The surface we are looking at belongs to a UspA domain-containing protein from unclassified Candidatus Bathyarchaeota. Its helices present hydrophobic side chains bordered by glutamates, and beside them runs a strand whose backbone is available for pairing. Our binder, a nanobody, covers both features. Every structure and binding outcome here is a computational estimate, and none has been measured.

The target sequence: MYLDRSVFLRSNILIAIDGSEIGWKALNWAFKFAKSMGSDIVIIHVAPPGFTIKQVVNATCEAPISIVPEPPECVKERILKVLEVLEEARRRAEEVGLKVDFVLRHGDPSREIVKETSKGYSLVIIGHRGFSKHRFGLGSIAEKIVREAQCSVFVVK

The starting nanobody: QVQLVETGGGLVQAGGSLRLSCAASGRGSSKFPRAWFRQAPGTEREFVALINPDGNANYADSVKGRFVISRDNDKNMAYLQMNSLKSEDTAIYYCGAINMNIDSDGNVARIKMYWGQGTQVTVSS

Numbering runs sequentially along each chain, without an antibody scheme. In the binder's CDR3 loop, Ala109 and Ile111 make backbone hydrogen bonds with target Leu104 and Phe102. From the framework, Phe37, Phe47 and Trp115 rest on a target helix, while Arg45 forms a salt bridge with target Glu87.

Each mutant is built on, and compared with, the best design so far, which I call the reference.

## Mutant 1

With Pro33Asp/Val108Thr, predicted binding goes up. Binder position 33 has no steady contact before or after, and Thr108 lies against target Arg105 as the similarly shaped valine does. Binder Ile111 even loses its packing on target Phe102, so the contacts leave the gain unexplained. This becomes the reference.

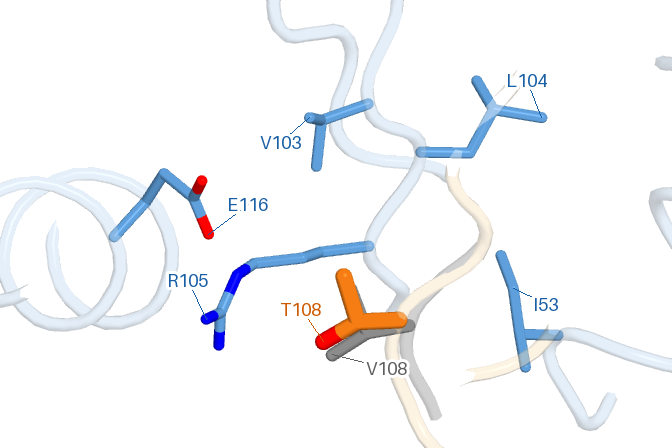
Val108Thr near target Val103, Leu104 and Arg105, with the old side chain gray, the new one orange and target residues blue. Here and below, any dashes link polar atoms that lie close in one sampled model; the text counts only contacts that most of the models share.

## Mutant 2

With Lys31Arg/Ile102Leu/Ala109Thr in place, the binder is predicted to outbind the reference. Neither Arg31 nor Leu102 steadily touches the target, and Thr109 keeps the backbone bond to target Leu104. Over in CDR2, Leu50 now meets target Val57, and Asn52 hydrogen-bonds to target Asn58, so the benefit may be indirect. We carry all three substitutions forward.

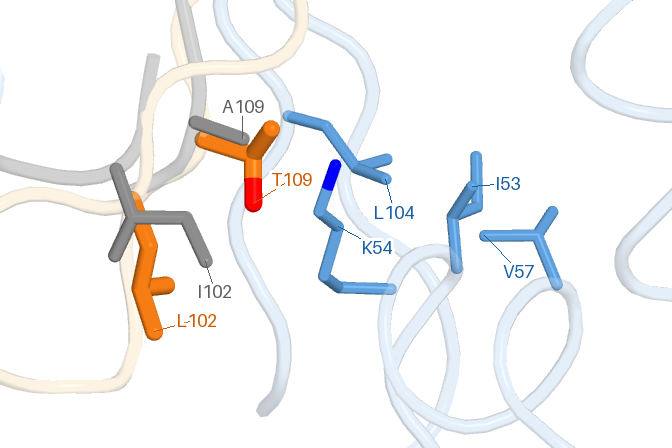
Ala109Thr and Ile102Leu with target Ile53, Lys54, Val57 and Leu104.

## Mutant 3

For Asp33Glu/Asp103Ile/Thr108Ser, computed binding is lower. Binder Asp33 has a salt bridge to target Lys54 in the reference, which the longer glutamate gives up. The bridge from binder Lys64 to target Glu73 also goes, and Ile103 finds no partner. These losses may outweigh new polar contacts, including Ser108's hydrogen bond to target Lys119.

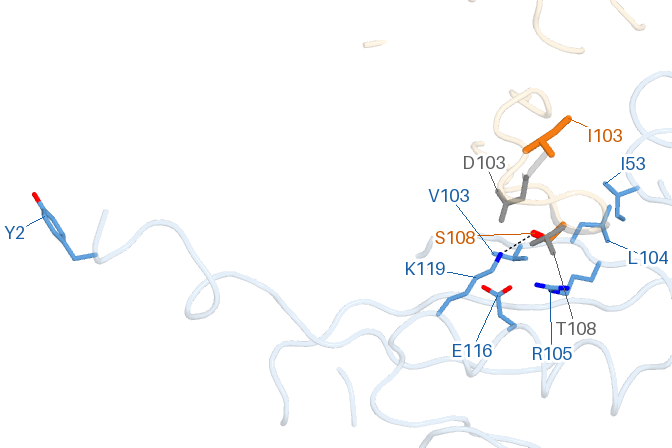
Thr108Ser and Asp103Ile with target Arg105, Glu116 and Lys119.

## Mutant 4

The predicted effect of Asp103Gly/Met113Asn on binding is strongly unfavorable. No reliable complex emerges. In the reference, Asp103 has no steady partner, while Met113 lies against target Leu86 and Glu87. A short, polar asparagine plausibly fills that space poorly, though glycine could also loosen the loop.

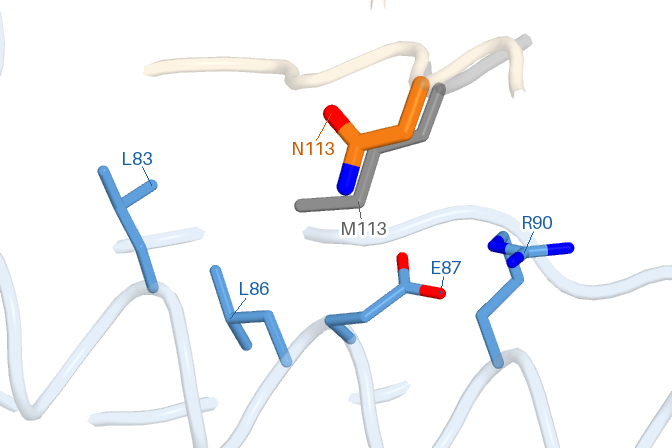
Met113Asn with target Leu83, Leu86, Glu87 and Arg90.

## Mutant 5

As I read the prediction, Ile98Leu/Arg110Trp is a large loss for binding. Tryptophan cannot reproduce Arg110's salt bridge to target Glu116, and it adds bulk beside target Val103. Binder Ile98 only grazes target Leu83 to begin with. The mutant's placement is uncertain, so the cause stays open.

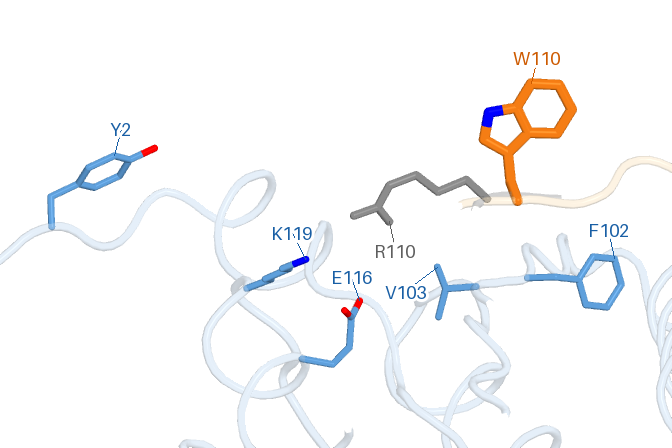
Arg110Trp with target Val103, Glu116 and Lys119.

## Mutant 6

What happens with Arg31Lys/Asn107Tyr is that modelled binding goes down. Binder position 31 still has no steady contact. Asn107 hydrogen-bonds to target Glu112 and the backbone of target His106, whereas tyrosine leans on target Arg105 and Lys115. That trade may be costly, and binder Leu50 also leaves target Val57.

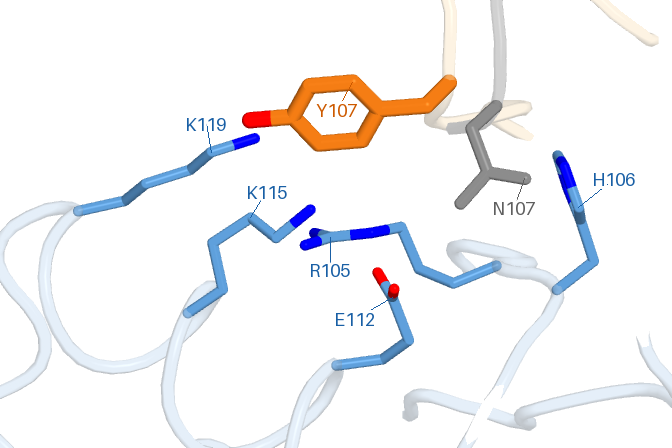
Asn107Tyr with target Arg105, His106, Glu112 and Lys115.

## Mutant 7

Carrying Leu50Phe/Thr109Glu/Arg110Thr, the binder is expected to fall far short of the reference. Phe50 still meets target Val57, and Glu109 adds hydrogen bonds to the target's His106 and its backbone at Ile53 and Lys54. Thr110, however, gives up target Glu116 and Val103. Partly burying a glutamate may cost more than its new bonds repay.

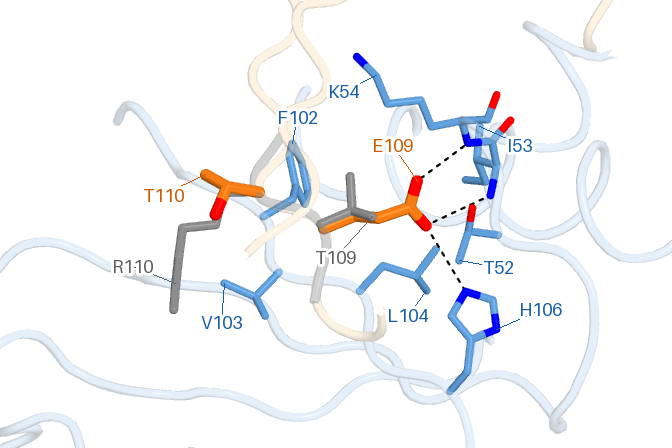
Thr109Glu and Arg110Thr with target Ile53, Lys54, Val103 and His106.

## Mutant 8

For Thr108Val/Thr109Ile/Ile111Val, predicted binding is much lower. All three positions lie along the target strand, where the reference contacts Arg105 and pairs with Leu104 and Phe102. Backbone bonds need no particular side chain, but these substitutions might disturb the segment's fit. There is no trustworthy structure to check.

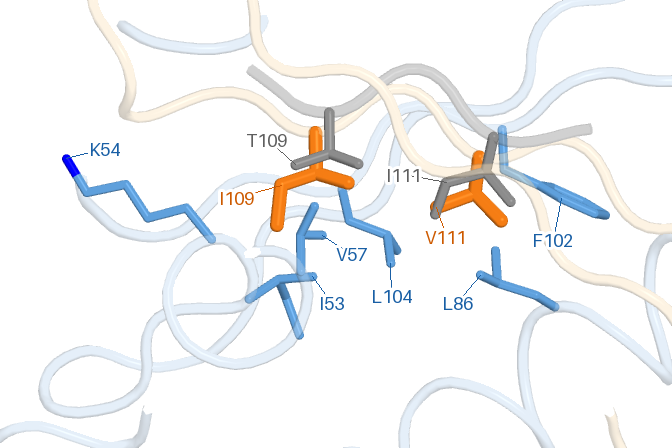
Thr109Ile and Ile111Val with target Ile53, Phe102 and Leu104.

## Mutant 9

The computed effect of Asn58His/Asp105His/Thr109Ser is very unfavorable. In the reference, the binder's own Asn58 touches target Leu80, Asp105 brushes target Arg105, and Thr109 pairs with target Leu104. The mutant finds no convincing docked position, so I cannot say which change matters.

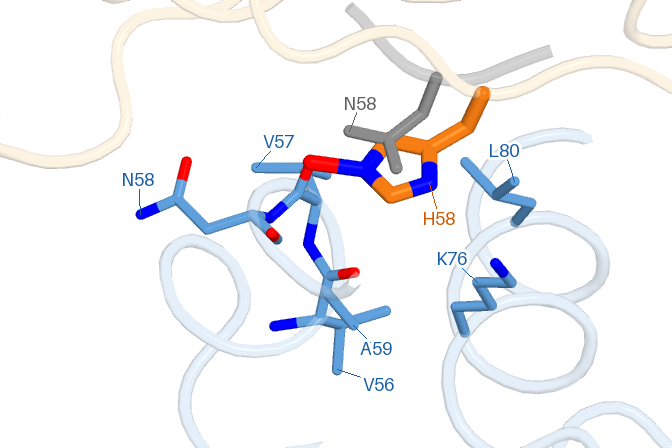
Binder Asn58His with target Val57, Lys76 and Leu80.

## Mutant 10

The way I see it, Asn58His/Thr109Ala is a predicted loss for binding. His58 reaches target Lys76 as well as Leu80, and Ala109 retains the backbone pairing. But the binder shifts, losing its links from Leu50, Asn52 and Lys64 to target Val57, Asn58 and Glu73, which may explain the decline.

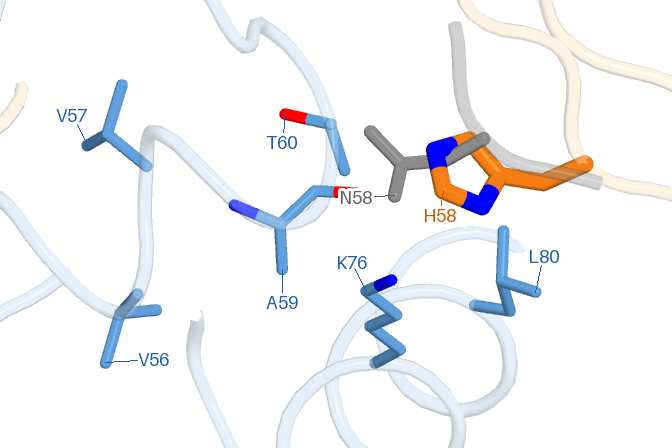
Binder Asn58His with target Thr60, Lys76 and Leu80.

## Mutant 11

With Ser30Asn/Leu102Ile/Thr109Ala, expected binding drops. Asn30 makes no steady contact, Ala109 keeps its backbone bond, and Ile102 gains packing against target Ile53, Lys54 and Val57. Yet binder Leu50 and Asn52 again let go of target Val57 and Asn58, suggesting that extra CDR3 packing does not replace those contacts.

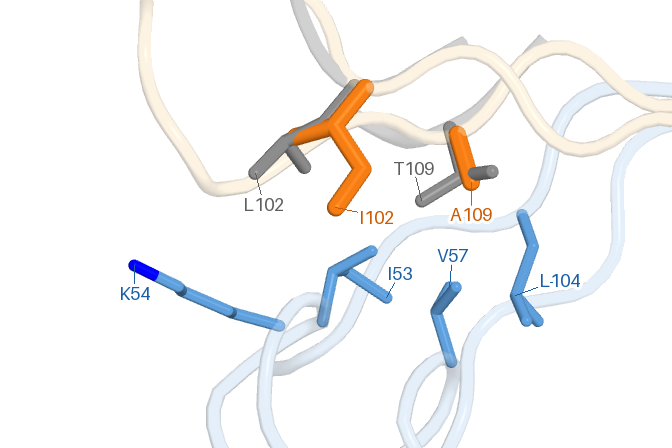
Thr109Ala and Leu102Ile with target Ile53, Lys54, Val57 and Leu104.

## Mutant 12

With Leu50Phe/Asn52Ser/Asn58Asp in place, the binder is predicted to underperform the reference badly. Position 50 trades target Val57 for Leu83, and position 58 trades target Leu80 for Lys76. Serine, perhaps too short, loses Asn52's hydrogen bonds to target Asn58 and the Val57 backbone. Binder Phe47 also loses its backbone bond to target Glu84.

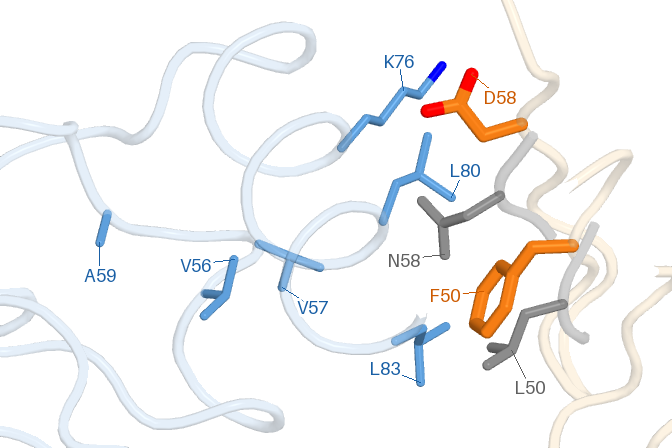
Binder Asn58Asp and Leu50Phe with target Val57, Lys76, Leu80 and Leu83.

## Mutant 13

For Asn52Thr/Asp103Trp, modelled binding is lower. Threonine, like serine, fails to keep Asn52's hydrogen bonds, suggesting that the amide's reach matters. Trp103 finds no steady partner, and binder Asn107 and Arg110 lose contact with target Glu112 and Val103, respectively.

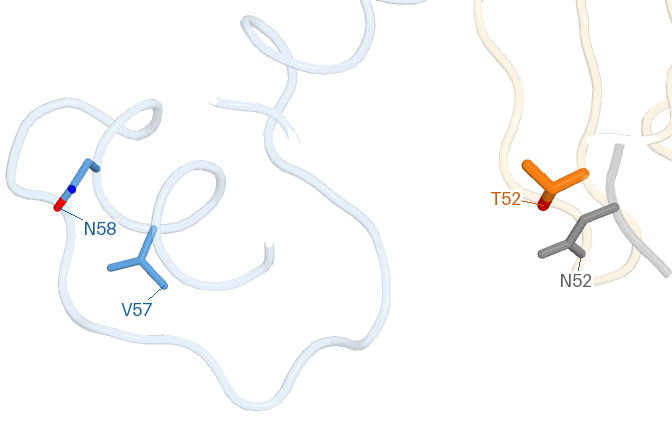
Asn52Thr with target Val57 and Asn58.

## Mutant 14

The effect of Asn58Asp/Thr109Ser/Ile111Val on binding is computed to be unfavorable. Asp58 gains a salt bridge to target Lys76, and Ser109 and Val111 preserve the strand pairing. The likelier trouble is that binder Leu50 and Asn52 once more lose target Val57 and Asn58.

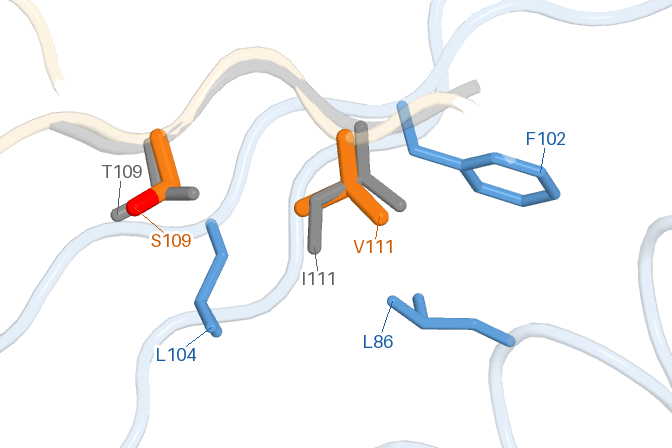
Thr109Ser and Ile111Val with target Leu86, Phe102 and Leu104.

## Mutant 15

I read Asn56Tyr/Asp103Glu/Arg110His as a predicted gain for binding. Tyr56 rests on target Asn58, though without asparagine's hydrogen bond, and the longer Glu103 forms a salt bridge with target Lys119. His110 gives up the bridge to target Glu116 but removes a positive charge near target Arg105 and Lys119. Better charge matching may be the reason, although no substitution is tested alone. This is our new reference.

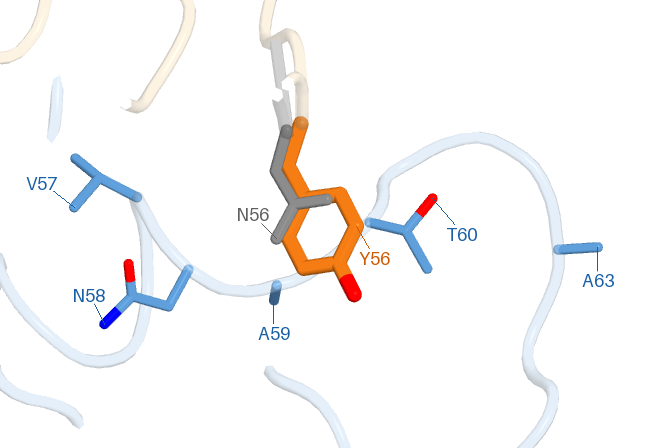
Asn56Tyr with target Val57, Asn58 and Ala59.

## Mutant 16

What happens with Asp33Asn/Leu50Ile/Ala57Ile is that predicted binding falls. Asn33 settles against target Val57, but Ile50, branched closer to its backbone than leucine, leaves that valine and only skims target Leu80 and Leu83. Ile57 makes no steady contact, and binder Met100 loses its backbone bond to target Lys54. Either loss could contribute.

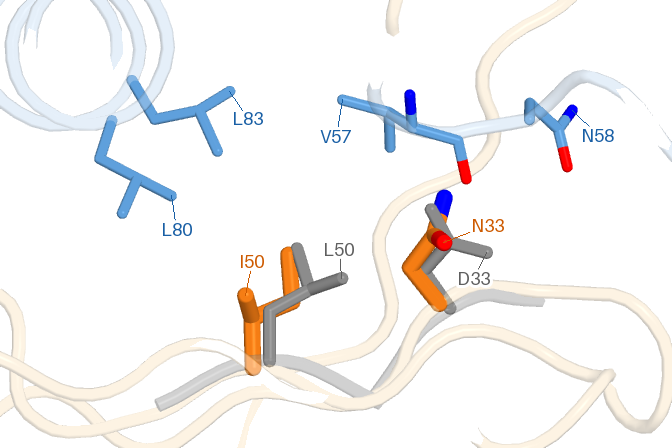
Leu50Ile and Asp33Asn with target Val57, Leu80 and Leu83.

## Mutant 17

With Tyr56Lys/Gly106His/His110Phe, the binder is expected to trail the reference by a wide margin. In the reference, Tyr56 covers target Asn58, Gly106 brushes target Thr52, and His110 skims target Phe102 and Val103. Replacing glycine could strain the loop, but without a dependable complex that is conjecture.

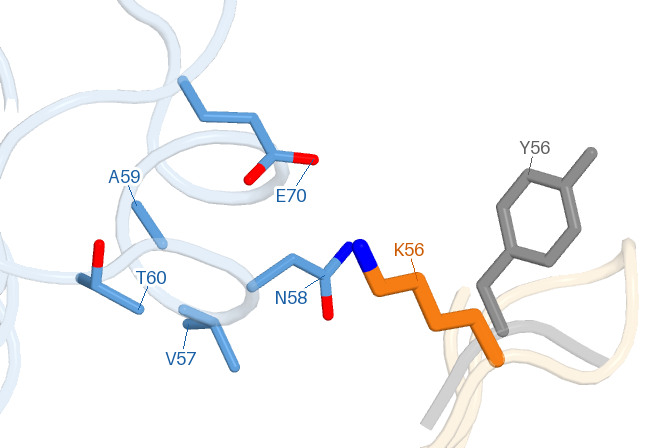
Tyr56Lys with target Asn58, Thr60 and Glu70.

## Mutant 18

For Asn52Lys/Met100Phe, computed binding is far lower. Lysine loses Asn52's hydrogen bonds. Flexible Met100 fits among target Ile53, Lys54, Val57 and Leu83, whereas the rigid phenylalanine retains only Leu83. Both substitutions probably loosen the hold around target Val57.

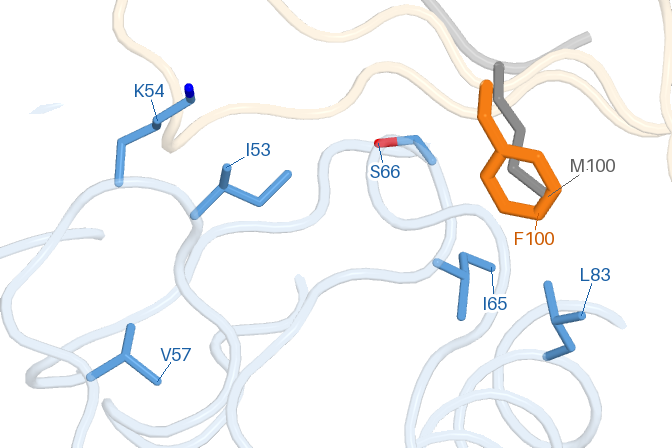
Met100Phe with target Ile53, Lys54, Val57 and Leu83.

## What the predictions favor

The best design is mutant 15, which includes the substitutions of mutants 1 and 2. Its complex is confidently modelled, and it is predicted to bind far better than the start.

Its sequence: QVQLVETGGGLVQAGGSLRLSCAASGRGSSRFDRAWFRQAPGTEREFVALINPDGYANYADSVKGRFVISRDNDKNMAYLQMNSLKSEDTAIYYCGAINMNLESDGNTTHIKMYWGQGTQVTVSS

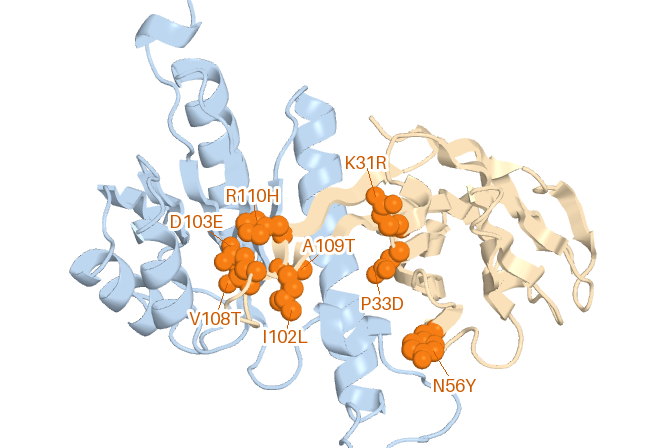
The final complex, with the target pale blue, the binder pale orange and side chains that differ from the start as orange spheres.

The predictions favor a CDR3 that pairs with the target strand through Thr109 and Ile111, with flexible, hydrophobic Met100 and Met113 against the helices. Framework Phe37, Phe47, Arg45 and Trp115 cover the helix around target Glu84 and Glu87, though no mutant varies them.

Around target Val57 and Asn58, they favor leucine at binder position 50 and a hydrogen-bonding asparagine at 52. Near target Arg105 and Lys119, they lean toward acidic Glu103, largely neutral His110 and the small amide of Asn107.

They discourage replacing Thr109, Asn52 or either of those methionines, or putting tryptophan or phenylalanine at 110, although each warning comes from combined substitutions. Most consistently, they disfavor gaining contacts elsewhere while CDR2 loses its hold on target Val57 and Asn58.